Side-chain replacements in a nanobody designed against ribosomal protein uL24

The target was large ribosomal subunit protein uL24 from Gammaproteobacteria.

Target sequence: MRKIRQEDQVIVIAGRDKGKRGEVVRVLDDDRLVVAGVNLVKKHQRANPQANQQGGILEREAPIHVSNVAIYNEESDRPDRVGIRVEDGRRVRYFKSDGSLVDGE

Starting nanobody, numbered sequentially along the chain: QVQLVESGGGLVQPGGSLRLSCAASGIIFSIYSAGWYRQAPGKQRELVARSSVSGKIIYADSVKGRFTISRDNDKSTVYLQMNSLKPEDTAVYYCNIAVAYPNTDDYISSWGQGTQVTVSS

The two are predicted to dock like this:
Amino acid sequence: MRKIRQEDQVIVIAGRDKGKRGEVVRVLDDDRLVVAGVNLVKKHQRANPQANQQGGILEREAPIHVSNVAIYNEESDRPDRVGIRVEDGRRVRYFKSDGSLVDGE
Amino acid sequence: QVQLVESGGGLVQPGGSLRLSCAASGIIFSIYSAGWYRQAPGKQRELVARSSVSGKIIYADSVKGRFTISRDNDKSTVYLQMNSLKPEDTAVYYCNIAVAYPNTDDYISSWGQGTQVTVSS
Repeated sequence: MRKIRQEDQVIVIAGRDKGKRGEVVRVLDDDRLVVAGVNLVKKHQRANPQANQQGGILEREAPIHVSNVAIYNEESDRPDRVGIRVEDGRRVRYFKSDGSLVDGE
Repeated sequence: QVQLVESGGGLVQPGGSLRLSCAASGIIFSIYSAGWYRQAPGKQRELVARSSVSGKIIYADSVKGRFTISRDNDKSTVYLQMNSLKPEDTAVYYCNIAVAYPNTDDYISSWGQGTQVTVSS
């Protein structure tokens, strides 16, 4: 079970985007994440009139390494850590600071 | 191709309200997460509010209790109700939508062109 998953709320803890919060859009196989609004890079896109596509400079999130983020605990408004425990015969993720479930309920 | 149109910005006095809209076309909106970001001159773009596909909602600490994000999947639109506006809320507000498909390493993230919100007396 991965500690950081798609749709998680994370905060960047290292690098130029330190302090930014975002939703995990994609978890990649090499311990990298795509986080909405984080690590925005400019991409030059050529015009393609046959696809009704205008050219220009677009912004797109580049992947970041999972070590650069922490799970964000919205209840306490702070970075947290993920623990895994068994509840009712299934593995669940919890916030280590307060024991509450990451996935809610 | 995704097209995003933000609207609803403008000039308001401190304490005022605005409602931003972001209409999406060319997509099945219900499978996208959607959010609002803002960028003041000389500053980096920052999260304001976001609504995930599963219904999780987050807010920046500075807007909690004043701003409300909502979405209407039938109209392919995400909204930001901004109440009790302050001068520090002055920025260009951007809509973002994102999705990752399970059978590919690719993902979609698209940004609108922005709508100006100015809060001054």

All structures and effects on binding described here were computed, and none was tested by experiment.

The first step made the replacement Ala100Leu in CDR3 of the starting design, which served as the template. Ala100 lay against target Val25 and Arg26. With Ala100Leu, predicted binding stayed put, and the template was retained. Leucine touched the same residues, and binder Tyr107 gained a contact with target Arg26. There appeared to be room for a larger side chain, but little reward for it.

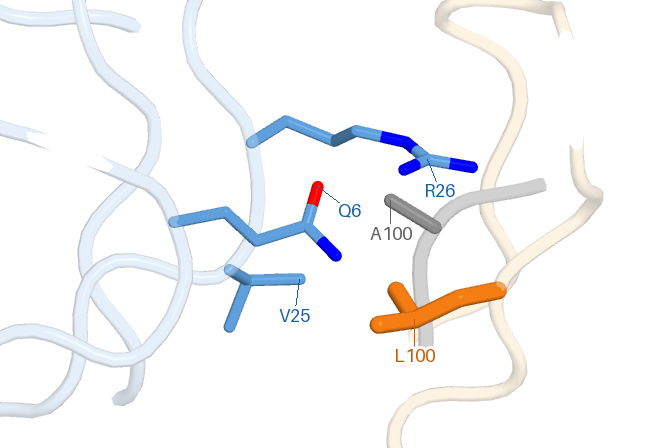
Ala100Leu near target Gln6, Val25 and Arg26, with the old side chain in gray, the new one in orange and target residues in blue. Dashes in these pictures mark polar contacts in a single prediction; a bond that most other predictions lack is treated as absent in the text.

The second step combined Ser54Tyr, Thr104Glu and Tyr107Gln. Ser54 in CDR2 hydrogen-bonded to target Glu7, and the backbone of Thr104 in CDR3 to target Arg26. Tyr107 rested on target Val34 and Arg60, with hydrogen bonds to that arginine and the backbone of target Glu61. The variant was predicted to bind far less avidly than the template and was discarded. It could not be placed reliably on the target. Loss of the aromatic ring at 107 or crowding at 54 could have been responsible.

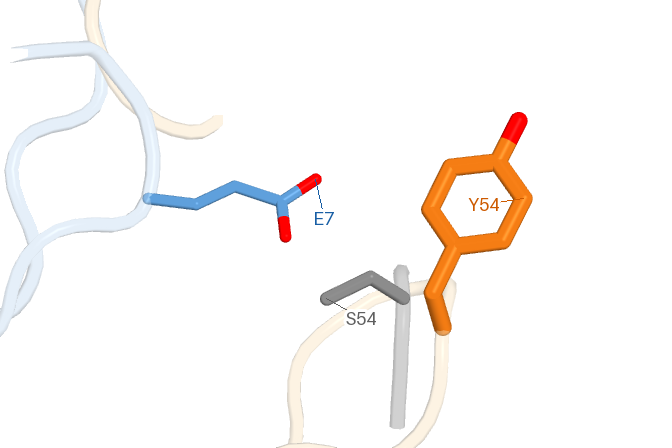
Ser54Tyr beside target Glu7, with the variant laid onto the template's pose.

The third step introduced Ser33Lys, Tyr101Ile and Asp105Trp. Ser33 in CDR1 hydrogen-bonded to target Glu23. In CDR3, the backbone of Tyr101 bonded to target Arg26, while Asp105 formed a salt bridge with that arginine and lay near the like charge of target Asp29. This combination was flagged as probably far looser than the template and was set aside. No dependable binding geometry emerged. Two small polar residues had become much larger, which may have obstructed the fit.

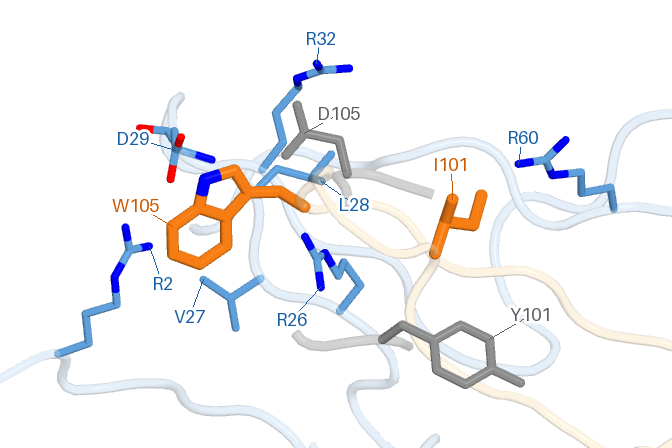
Asp105Trp and Tyr101Ile overlaid on the template's pose, near target Arg26, Leu28, Asp29 and Arg60.

The fourth step comprised Lys56His and Tyr59Asp in CDR2 and Asp106Glu in CDR3. Lys56 grazed target Glu7, Asp8 and Val102, the backbone of Tyr59 bonded to target Arg21, and Asp106 brushed target Arg26 and Arg60. Given these replacements, binding was expected to be essentially unaltered, and the template stood. His56 gained a hydrogen bond to target Glu74, but Asp59 only skimmed target Arg21, as Glu106 did target Arg26. Binder Ile58 lost its contact with target Glu74, and binder Tyr107 its bond to target Arg60. Gains and losses may have cancelled.

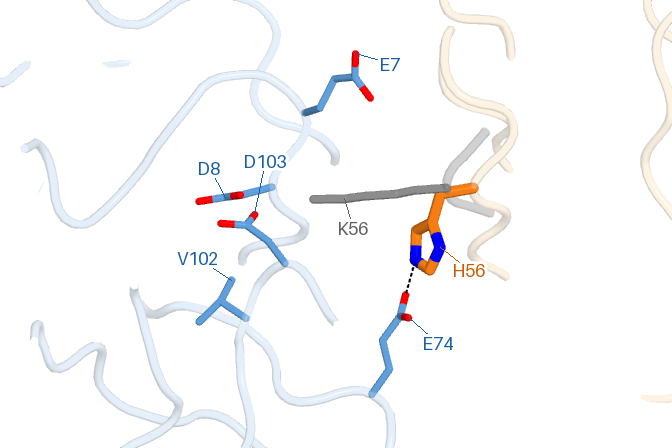
Lys56His among target Glu7, Asp8, Glu74, Val102 and Asp103.

The fifth step joined Arg50Phe, Ala100Leu and Tyr107Arg. Arg50 in CDR2 lay against target Glu23 in a salt bridge, Ala100 met target Val25 and Arg26, and Tyr107 engaged target Val34, Arg60 and Glu61. When it came to this set, modelled binding got far worse, and it was not adopted. The complex had no trustworthy arrangement. Since Ala100Leu alone had been neutral, suspicion fell on the other two replacements, which removed a charge pair and put a positive side chain near target Arg60.

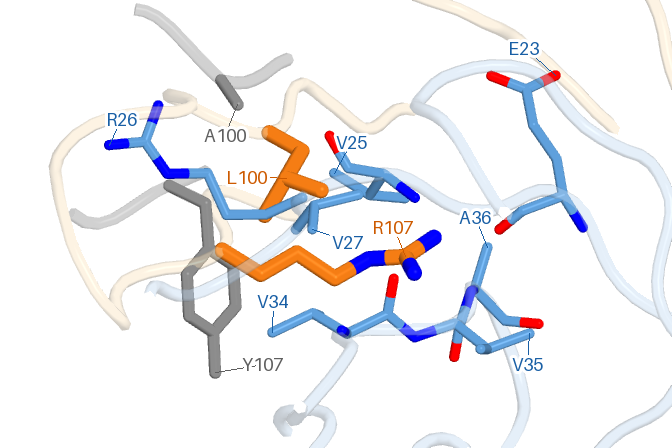
Tyr107Arg and Ala100Leu superimposed on the template's pose, near target Val25, Arg26 and Val34.

The sixth step made Val53Ile, Ala100Ser and Tyr107Phe. Val53 in CDR2 lightly touched target Glu7, Ala100 sat on target Val25 and Arg26, and Tyr107 offered both a ring and hydrogen bonds around target Arg60. Computed binding, given these replacements, stayed level, so the template was kept. Ile53 remained peripheral, and Ser100 bonded to target Gln6, Arg26 and the Val25 backbone. Phe107 lay on target Val25, Val34 and Arg60, bonding to the arginine through its backbone. Binder Tyr37 lost its hold on target Ala36 and Gly37, and binder Asp61 its salt bridge to target Arg21. Set beside the glutamine and arginine variants, this suggested that the ring at 107 mattered more than its hydroxyl.

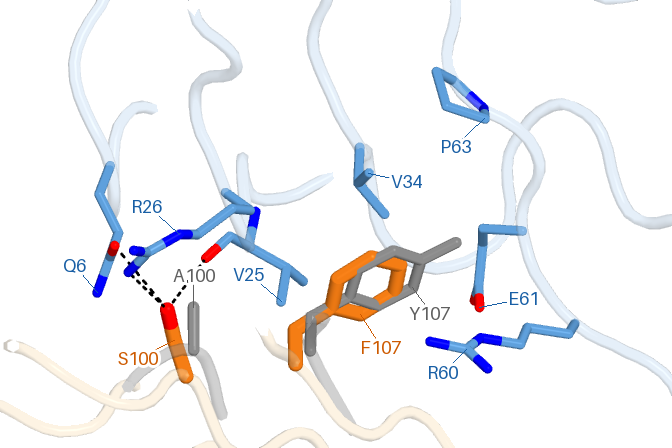
Tyr107Phe and Ala100Ser with target Gln6, Val25, Arg26, Val34 and Arg60.

The seventh step was Asn96Gly, at the base of CDR3, where the asparagine made only glancing contact with target Ala36 and Glu61. With Asn96Gly, predicted binding went down sharply, and asparagine was retained. The variant found no well-defined position on the target. Such faint contacts did not explain so large a loss. Asn96 may have supported the shape of the loop, which a flexible glycine could not maintain.

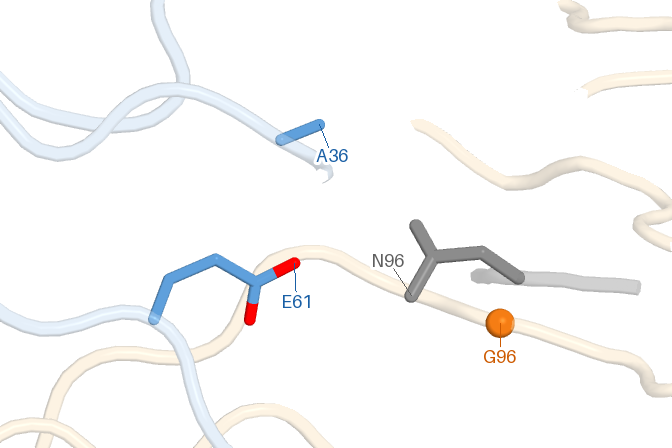
Asn96Gly near target Ala36 and Glu61.

The eighth step was Ser52Lys in CDR2. The serine sat against target Glu7 and hydrogen-bonded to it. The Ser52Lys variant was expected to bind less avidly than the template and was dropped. Lysine touched target Glu7 and Gln9, bonded to the backbone of the former and reached target Glu74 for a salt bridge. The binder's Tyr37 and Asp61 contacts lapsed as in the sixth step, where that had carried no net cost. A long side chain perhaps suited this close approach less well than a compact hydroxyl, despite its complementary charge.

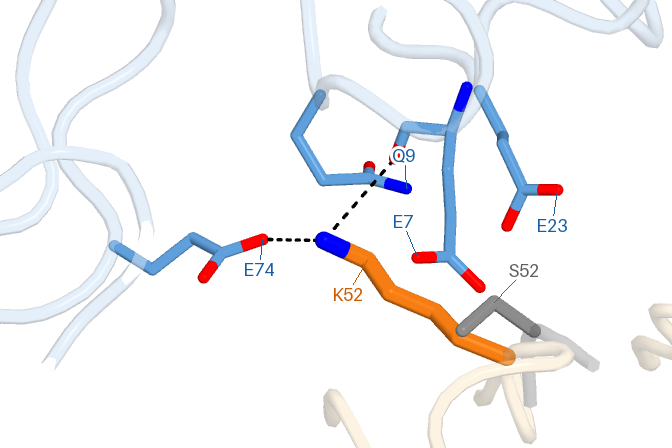
Ser52Lys with target Glu7, Gln9, Glu23 and Glu74.

The ninth step brought together Ser33Gly, Ser51Arg and Asp105Gly. Ser33 bonded to target Glu23 and Asp105 paired with target Arg26, whereas Ser51 in CDR2 had no persistent partner on the target. The prediction marked this variant as probably looser, and the template remained. Neither Gly33 nor Arg51 held a target contact, Gly105 merely grazed target Arg26, and the same binder Tyr37 and Asp61 contacts disappeared. Lost polar bonds, added flexibility or the bulk of arginine could each have contributed.

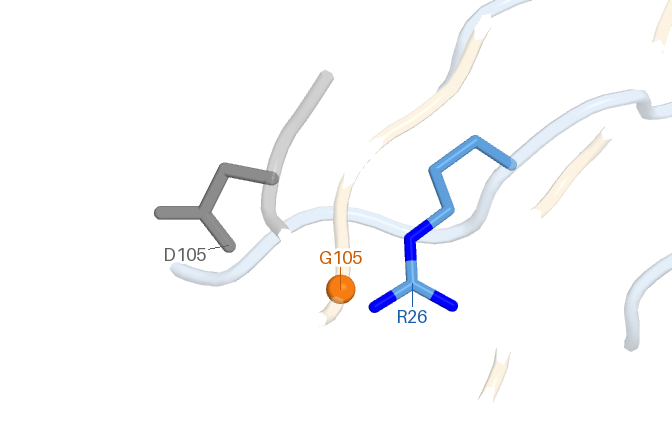
Asp105Gly beside target Arg26.

The tenth step was Asn103Gly, at a CDR3 position with no lasting target contact. Given Asn103Gly, binding was expected to be about the same, and the template did not change. Glycine came only fleetingly near target Arg26. Unlike Asn96, this asparagine seemed dispensable.

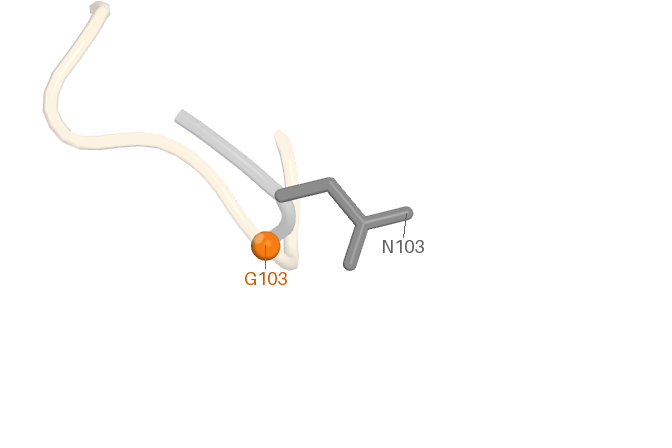
Asn103Gly, with no target residue close enough to be drawn.

The eleventh step combined Ser33Leu, Tyr59Asn and Ser109Val. Hydrogen bonds linked Ser33 to target Glu23, the Tyr59 backbone to target Arg21, and Ser109 in CDR3 to target Glu61. As for this combination, predicted binding got much worse, and it was rejected. No credible complex was obtained. Both serines had offered hydroxyls to carboxylates, and hydrocarbon side chains would plausibly have left those charges poorly satisfied.

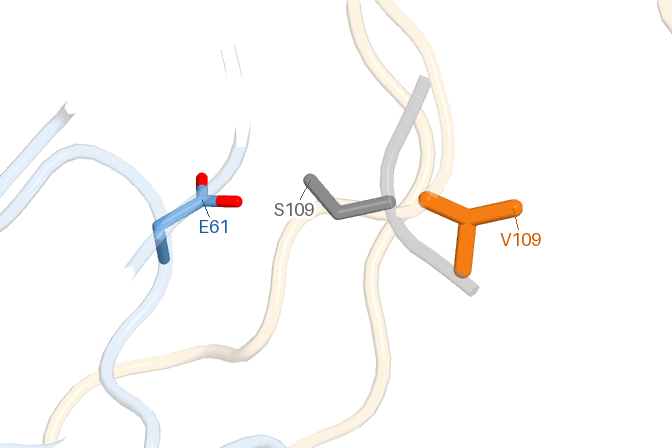
Ser109Val beside target Glu61, with the variant laid onto the template's pose.

The twelfth step, Asn96Pro, replaced the CDR3 asparagine that skimmed target Ala36 and Glu61. Modelled binding, given proline, dropped steeply, and the template was kept. The binder's placement was again uncertain. Since both flexible glycine and rigid proline fared badly, the asparagine itself probably had a structural role.

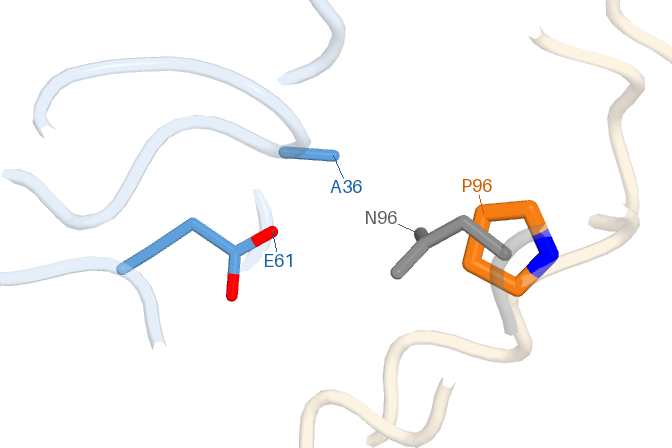
Asn96Pro near target Ala36 and Glu61.

The thirteenth step made Ile31Lys, Ile58Phe and Asp105Ser. Ile31 in CDR1 had no stable target contact, Ile58 in CDR2 leaned on target Gln9 and Glu74, and Asp105 paired with target Arg26 near target Asp29. With these replacements, predicted binding went up, and all three entered the template. Lys31 still had no steady partner, Phe58 covered the same residues as isoleucine, and Ser105 only brushed target Arg26 and Leu28. Binder Lys56 gained a salt bridge to target Asp103, binder Asp61 a hydrogen bond to target Tyr72, and the binder's Ser54 backbone a bond to target Glu7. The broader ring or relief of repulsion at 105 may have helped, but neither was tested alone. The salt bridge from 105 was evidently not essential.

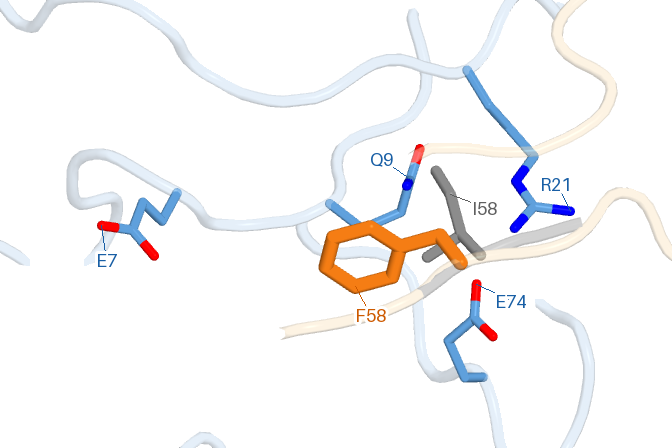
Ile58Phe with target Glu7, Gln9, Arg21 and Glu74.

The fourteenth step applied Ala98Ile to the new template. This CDR3 alanine rested on target Val25. The Ala98Ile variant was predicted to bind more avidly, and it became the template. Isoleucine spanned target Val25 and Ala36, probably filling nonpolar space that a methyl group had left open. Binder Arg50 now also touched target Ala36, Phe58 met target Glu23, and the Asp106 backbone bonded to target Arg26. The binder's Lys56 salt bridge and a backbone bond from Tyr107 to target Arg60 were lost.

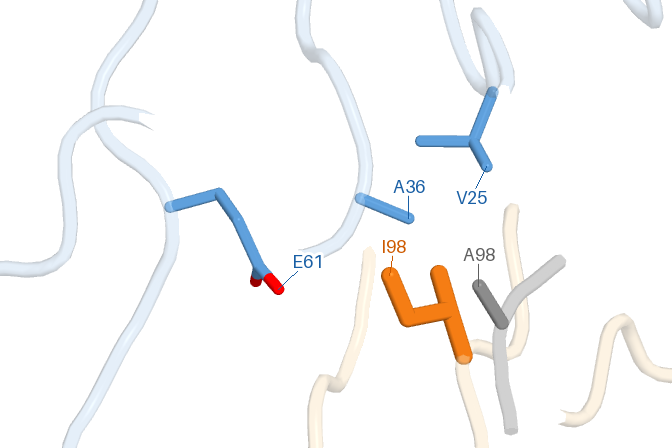
Ala98Ile with target Val25, Ala36 and Glu61.

The fifteenth step introduced Ser52Tyr, Phe58Ile and Tyr101Arg. Ser52 bonded to target Glu7, Phe58 lay over target Gln9 and Glu23, and the Tyr101 backbone bonded to target Arg26. This set was flagged as probably much looser than the template and was not carried forward. Its orientation on the target was unresolved. Isoleucine at 58 had been compatible with the starting complex, so bulk at 52 or a positive charge near target Arg26 seemed the likelier cause.

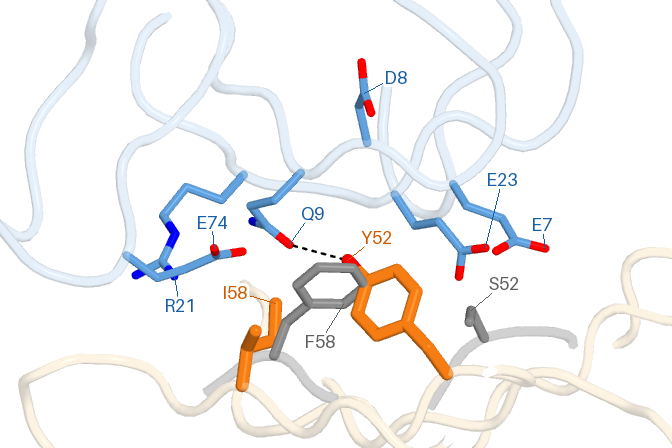
Ser52Tyr and Phe58Ile overlaid on the template's pose, near target Glu7, Gln9, Glu23 and Glu74.

The sixteenth step combined Ser33Glu, Ser52His and Ser109Arg. These serines hydrogen-bonded to target Glu23, Glu7 and Glu61, respectively. Given the three replacements, binding was expected to be greatly diminished, and the template stood. No new contacts could be assigned with confidence. Glu33 would have faced a like charge, and all three side chains may have been too large for their sites.

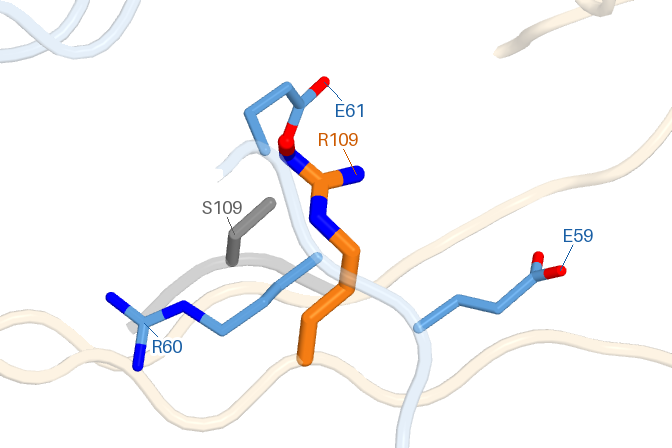
Ser109Arg superimposed on the template's pose, near target Glu59, Arg60 and Glu61.

The best design was the template from the fourteenth step, carrying Ile31Lys, Ile58Phe, Ala98Ile and Asp105Ser. It was predicted to bind far better than the starting nanobody, although its modelled interface was only moderately certain.

Final sequence: QVQLVESGGGLVQPGGSLRLSCAASGIIFSKYSAGWYRQAPGKQRELVARSSVSGKIFYADSVKGRFTISRDNDKSTVYLQMNSLKPEDTAVYYCNIIVAYPNTSDYISSWGQGTQVTVSS

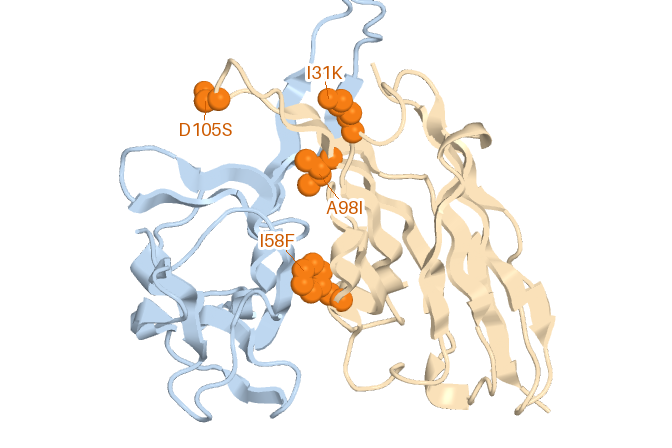
The whole final complex, with the target in pale blue, the binder in pale orange and the side chains that differ from the start as orange spheres.

The predictions favored a binder that met the target's glutamates with small hydroxyl groups: Ser33 at target Glu23, Ser52 and Ser54 at target Glu7, and Ser109 at target Glu61. Among these, only position 52 was tested alone. Binder Arg50 added a salt bridge to target Glu23, and the CDR3 backbone at 101, 104 and 106 held target Arg26. The framework, which was never varied, paired Arg45, Asp61 and Lys64 with target Glu59, Arg21 and Asp77, and set Tyr37 and Trp111 against target Gly37.

The clearest predicted gain came from a larger aliphatic side chain at binder position 98, over target Val25 and Ala36. Evidence from combined replacements also favored an aromatic ring at 107 against target Val34 and Arg60, and possibly another at 58, while binder positions 100 and 103 tolerated change without benefit. The predictions argued against removing binder Asn96 and, less directly, against giving up Arg50 or exchanging the interface serines for bulky or charged residues, even where the new charge looked complementary to the target.